Client: A phenylalanine on a loop stands out at this site on Antitoxin StbD. How does my antibody Fv meet it?

Target: MANSFTARRQASLDQAERTGRANYHVAVSSRRTSSGTVPTLKVTRLSDERVIYPFQGHADMPFFENAQAAEDYAQAYGLQLVDGDIAVPE

Starting design: VH: QVQLVQSGAEVKKPGSSVKVSCKASGYTFTIGHVHWVRQAPGQGLEWIGVIDLLNDQTAYNQKFKGRATITADKSTSTAYMELSSLRSEDTAVYYCARQPVVTRRNPDSSLVWGQGTLVTVSS VL: QIQLTQSPSSLSASVGDRVTITCSASSSVKYIYWYQQKPGKAPKAWIYKTSNLASGVPSRFSGSGSGTDYTLTISSLQPEDFATYYCQQSEGYLTTFGGGTKVEIK

Consultant: The structures are computed, and every change in binding is a model's judgment of the interface, with nothing measured. Numbering runs sequentially along each chain.

That residue is target F55, and heavy-chain V102 and R104 of CDR-H3 rest against it. R104 also hydrogen-bonds to the target's V51 backbone and forms a salt bridge with its E90, despite lying near its positive R50. Heavy-chain T30, I31 and L54 meet the target's helical Y73, A76 and Q80, while light-chain K30 pairs with target D60.

Client: What does heavy-chain T28L do?

Consultant: It is expected to hurt. Neither side chain at this CDR-H1 position keeps a contact with the target, so the contacts don't explain the loss.

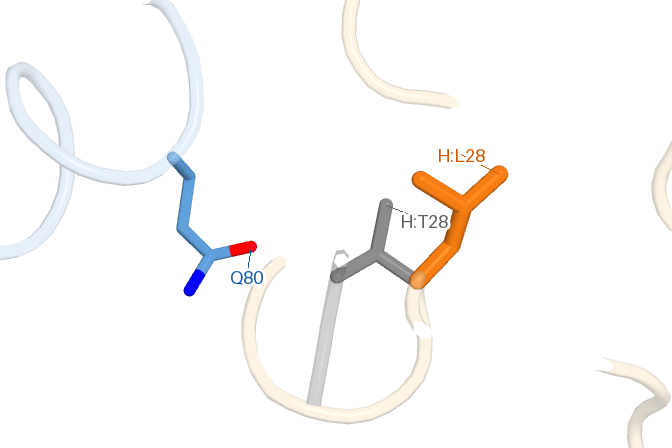
Heavy-chain T28L with target Q80, showing the old side chain in gray, the new in orange and the target in blue. These views use one predicted model apiece and draw its polar contacts as dashes; only those that persist from model to model count as bonds in the text.

Client: And heavy-chain R104S?

Consultant: That is expected to hurt badly. The mutant has no reliable pose, plausibly because serine lacks both the charge to pair with target E90 and the length to cover F55.

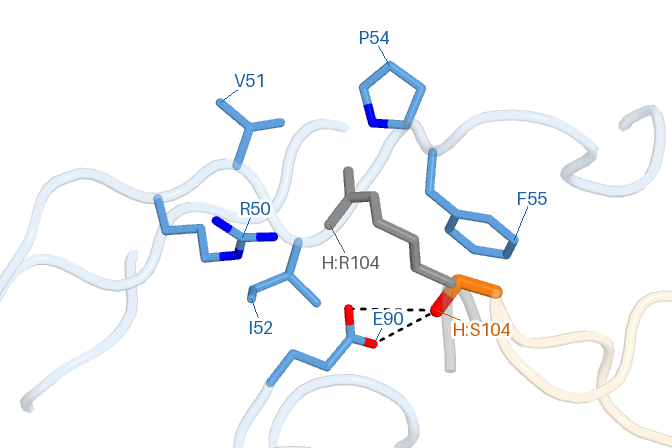
Heavy-chain R104S with target R50, V51, F55 and E90.

Client: What about heavy-chain R104F?

Consultant: It too is expected to hurt greatly, and the antibody cannot be placed with confidence. A ring offers packing surface but cannot supply arginine's salt bridge or side-chain hydrogen bonds, which may be why.

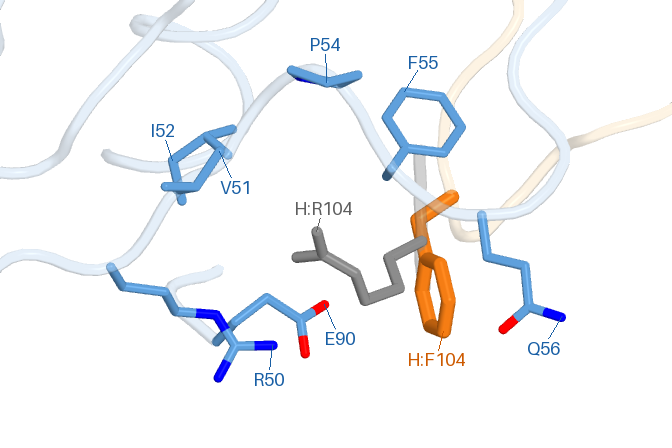
Heavy-chain R104F with target R50, V51, F55 and E90.

Client: How does heavy-chain Y27R fare?

Consultant: It is expected to make little difference. Neither residue at this CDR-H1 position steadily engages the target, and the starting design remains the best design so far.

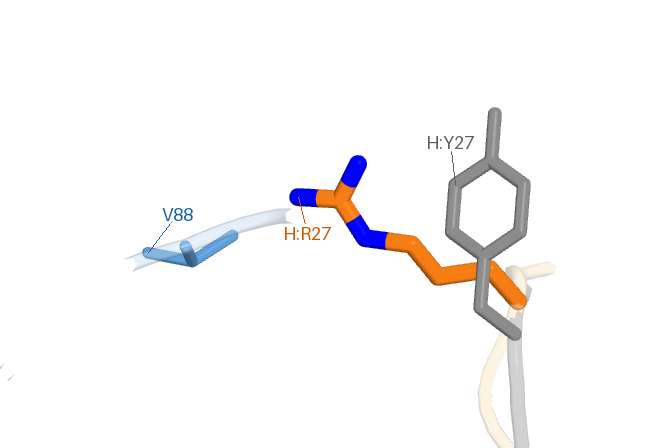
Heavy-chain Y27R with target V88, the old binder laid onto the new pose.

Client: Suppose heavy-chain I31P and R104N come with light-chain K30L?

Consultant: Together they are expected to hurt severely. No dependable pose emerges. The original residues touch target Q80, the F55 patch and D60 respectively, so this mutant cannot tell us which loss matters.

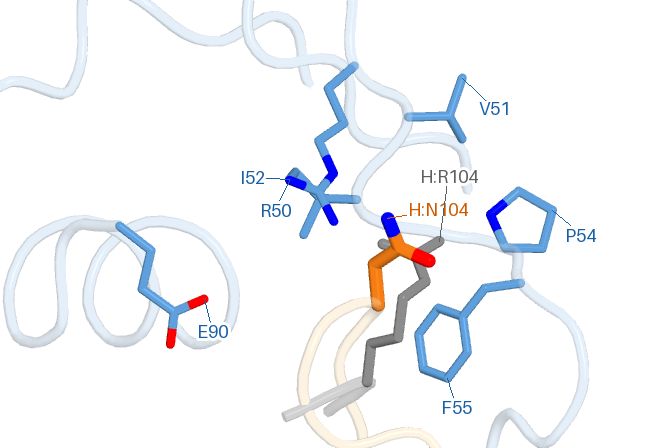
Heavy-chain R104N in the triple mutant, with target R50, V51, F55 and E90.

Client: And heavy-chain R104N alone?

Consultant: Even alone it is expected to hurt severely, again leaving the pose uncertain. Asparagine can donate hydrogen bonds but is short and neutral, so polarity seems insufficient. This replacement could account for the triple mutant's result, leaving its two companions unjudged.

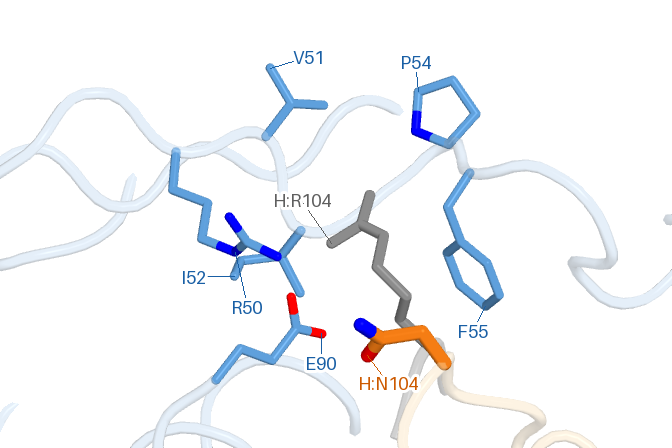
Heavy-chain R104N laid onto the earlier design's pose, with target R50, V51, F55 and E90.

Client: What happens with heavy-chain R104V?

Consultant: Valine is expected to hurt a great deal, with no trustworthy pose. Small, polar, aromatic and branched replacements all fare poorly, suggesting that this patch needs arginine's combination of reach and charge.

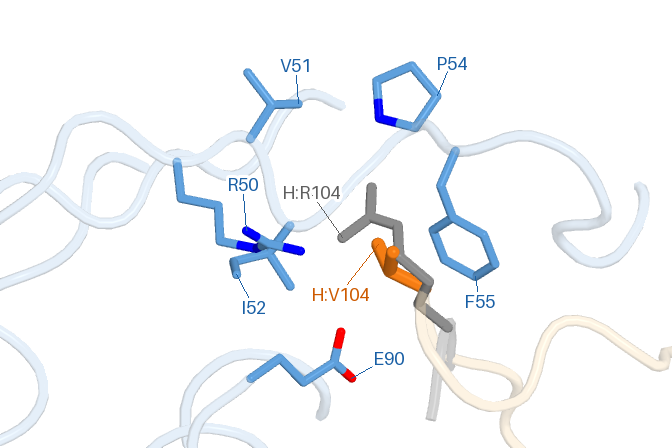
Heavy-chain R104V with target R50, V51, F55 and E90.

Client: How about heavy-chain H33F?

Consultant: It is expected to help, giving the best design so far. The histidine in CDR-H1 has no lasting target contact, while phenylalanine grazes target Y73. So light a touch explains little, though the larger, nonpolar ring may also support neighbouring binder residues.

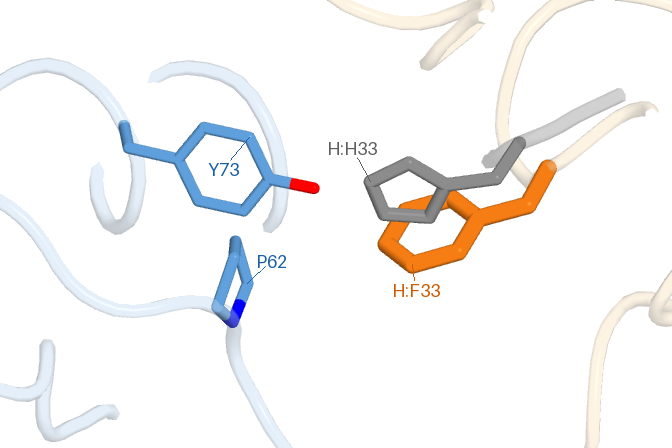
Heavy-chain H33F with target P62 and Y73, the old binder laid onto the new pose.

Client: From there, heavy-chain F33V?

Consultant: That is expected to hurt, so F33 stays. The touch on target Y73 disappears, heavy-chain D52 loses its hydrogen bond and packing with that tyrosine, and heavy-chain L54 leaves target Y77. Heavy-chain I31 and V101 gain contacts with target A76 and Q80 respectively, apparently without compensating. The ring may hold its neighbours in place against the helix.

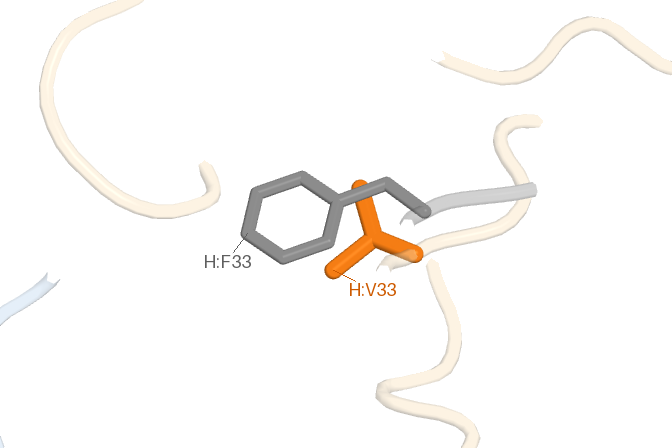
Heavy-chain F33V, the old binder laid onto the new pose, with no target residue close enough to draw.

Client: What does light-chain K30R change?

Consultant: Predicted binding is about the same, and lysine is kept. Either residue in CDR-L1 forms the salt bridge with target D60. A new hydrogen bond from heavy-chain R105 to the target's P89 backbone brings no evident benefit.

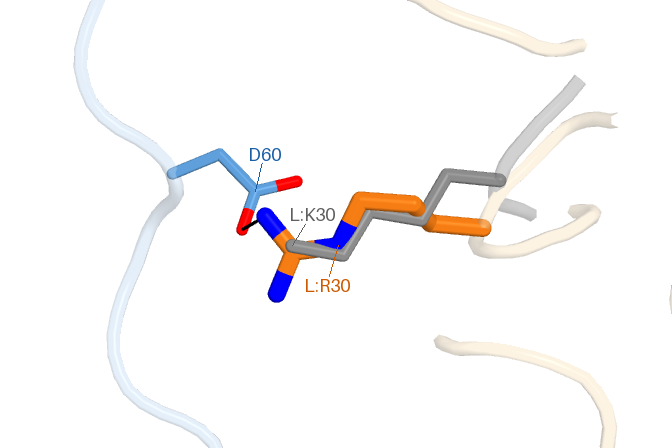
Light-chain K30R with target D60.

Client: And heavy-chain Q99E and V102S with light-chain S90T?

Consultant: This set is expected to hurt sharply. In CDR-H3, position 102 trades packing against target F55 for a backbone hydrogen bond to target Y77, and position 99 loses a faint contact with target A59. Light-chain position 90 has no steady contact either way.

Heavy-chain T30 and D52 also let go of target Q80 and Y73, although heavy-chain V101 gains target Y77 and heavy-chain R105 bonds to the target's V88 and P89 backbone. Uncovering F55 may be costly, but no single replacement can be blamed.

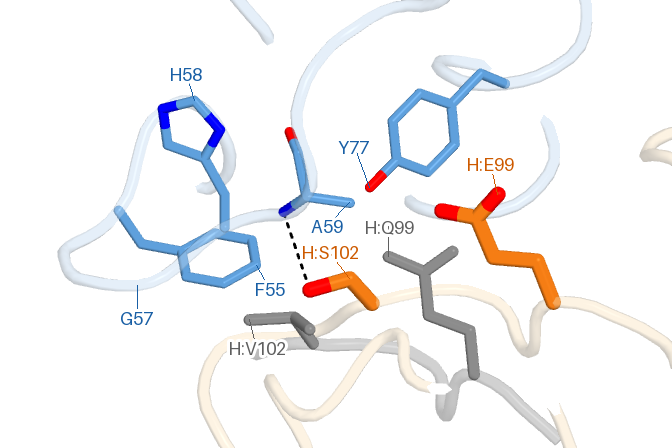
Heavy-chain V102S and Q99E with target F55, A59 and Y77.

Client: What about light-chain G92W?

Consultant: It is expected to hurt heavily. Glycine in CDR-L3 just brushes target P62 and F63, whereas tryptophan presses against target D60, M61 and P62. The pose shifts, and packing is lost between light-chain Y93 and target P62, and between heavy-chain D52 and target Y73. There is probably too little room for such bulk.

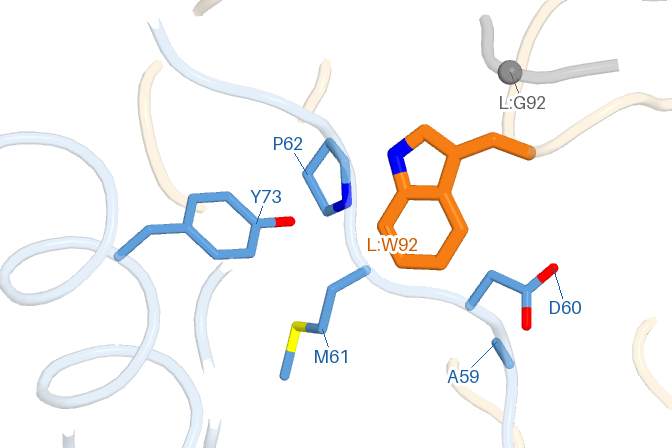
Light-chain G92W with target D60, M61, P62 and Y73, the old binder laid onto the new pose.

Client: How do heavy-chain Q57R, S109G and L111M fare together?

Consultant: They are expected to help, and all three enter the best design so far. Where glutamine has no stable contact, R57 in CDR-H2 lies against target F64 and forms a salt bridge with target E65. Both CDR-H3 positions remain without steady contacts. Elsewhere, heavy-chain R105 bonds to the target's P89 backbone, and light-chain K30 adds packing with target D60. R57 is the most visible explanation, but its effect is not isolated.

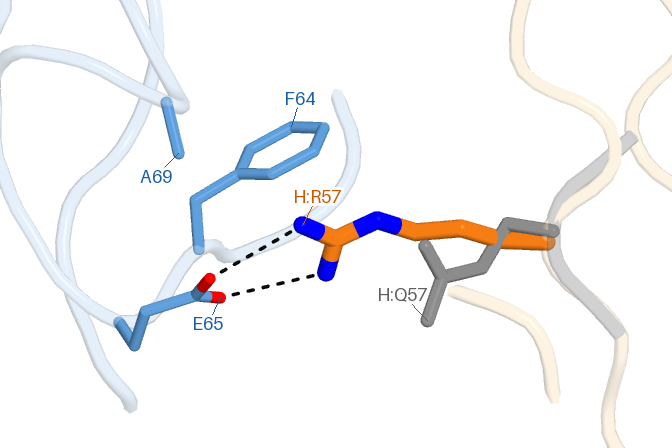
Heavy-chain Q57R with target F64, E65 and A69.

Client: And heavy-chain G32P, R57K and V101I?

Consultant: They are expected to have little net effect and are not carried forward. V101 in CDR-H3 only skims target Y77 and L81, while isoleucine packs against both and Q80. Lysine, however, loses arginine's contacts with target F64 and E65, and position 32 stays disengaged. Heavy-chain L54 gains target Q80, but heavy-chain T30 and I31 lose it, and I31 also leaves target Y77. Gains and losses may cancel.

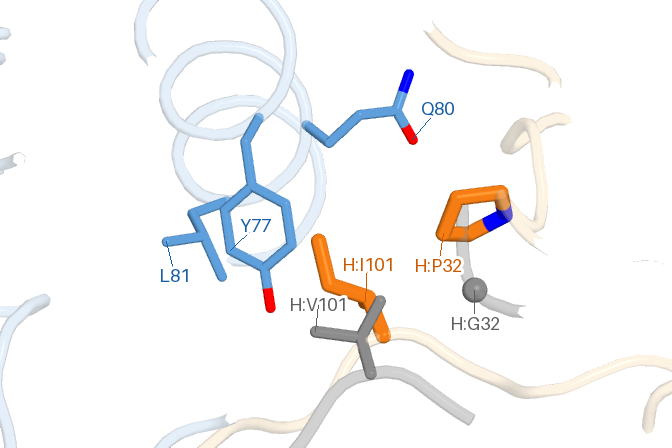
Heavy-chain V101I and G32P with target Y77, Q80 and L81.

Client: What does heavy-chain V101L do?

Consultant: Leucine is expected to help, and it joins the best design so far. Valine's glancing contact with target Y77 and L81 becomes real packing, probably because the longer side chain reaches this hydrophobic face of the helix.

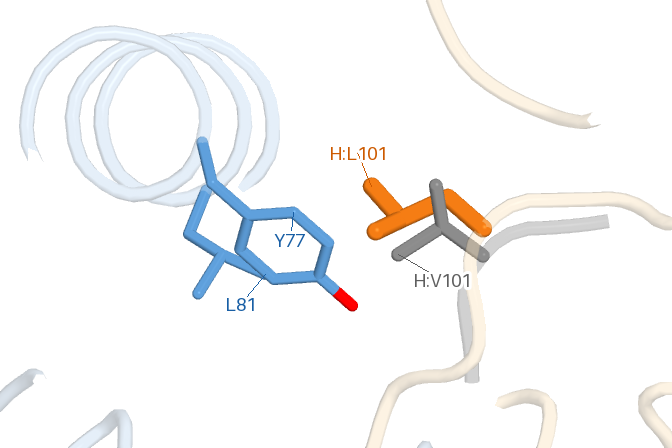
Heavy-chain V101L with target Y77 and L81.

Client: And light-chain K49R?

Consultant: It is expected to be neutral, so lysine stays. In CDR-L2, lysine hydrogen-bonds to the backbone of target G57 and H58. Arginine keeps the G57 bond and packs there but gives up H58, apparently an even trade.

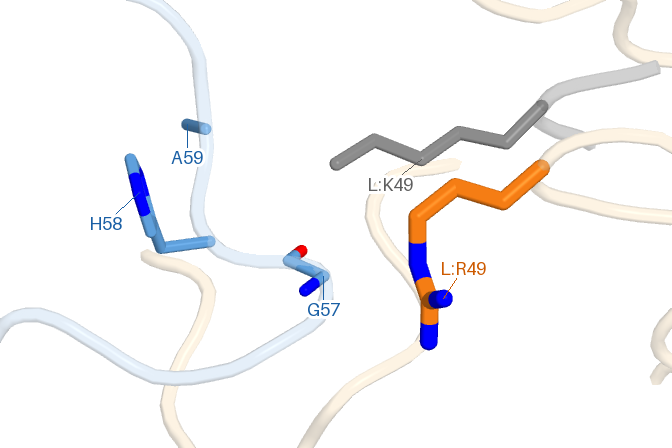
Light-chain K49R with target G57, H58 and A59.

Client: Which design comes out best overall?

Consultant: The one carrying heavy-chain H33F, Q57R, V101L, S109G and L111M. Its interface is confidently modelled, and it is predicted to bind far better than the start.

Final design: VH: QVQLVQSGAEVKKPGSSVKVSCKASGYTFTIGFVHWVRQAPGQGLEWIGVIDLLNDRTAYNQKFKGRATITADKSTSTAYMELSSLRSEDTAVYYCARQPLVTRRNPDGSMVWGQGTLVTVSS VL: QIQLTQSPSSLSASVGDRVTITCSASSSVKYIYWYQQKPGKAPKAWIYKTSNLASGVPSRFSGSGSGTDYTLTISSLQPEDFATYYCQQSEGYLTTFGGGTKVEIK

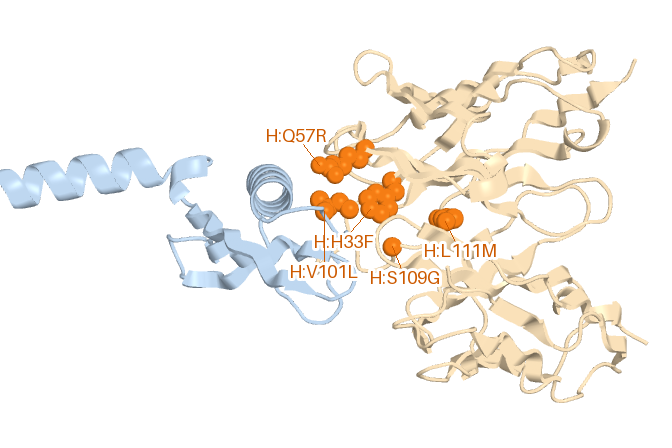
The final complex, with the target pale blue, the binder pale orange and side chains that differ from the start as orange spheres.

Client: So what does this target want from a binder?

Consultant: Above all, the predictions favor arginine at heavy-chain 104, spanning target V51, F55 and E90, with nonpolar heavy-chain V102 alongside. At the helix, they favor leucine at heavy-chain 101 against target Y77 and L81, and phenylalanine at heavy-chain 33 near target Y73. Heavy-chain I31 and L54 add packing there, while heavy-chain T30 and D52 supply hydrogen bonds.

Positive side chains appear to suit the target's loops. Lysine or arginine serves at light-chain 30 and 49, and arginine at heavy-chain 57 reaches target E65, though its support comes only from combined replacements.

The predictions argue against replacing heavy-chain R104, putting valine at heavy-chain 33 or leucine at heavy-chain 28, crowding light-chain 92 with tryptophan, or combining heavy-chain Q99E and V102S with light-chain S90T. They tend to favor new contacts that leave the existing ones intact.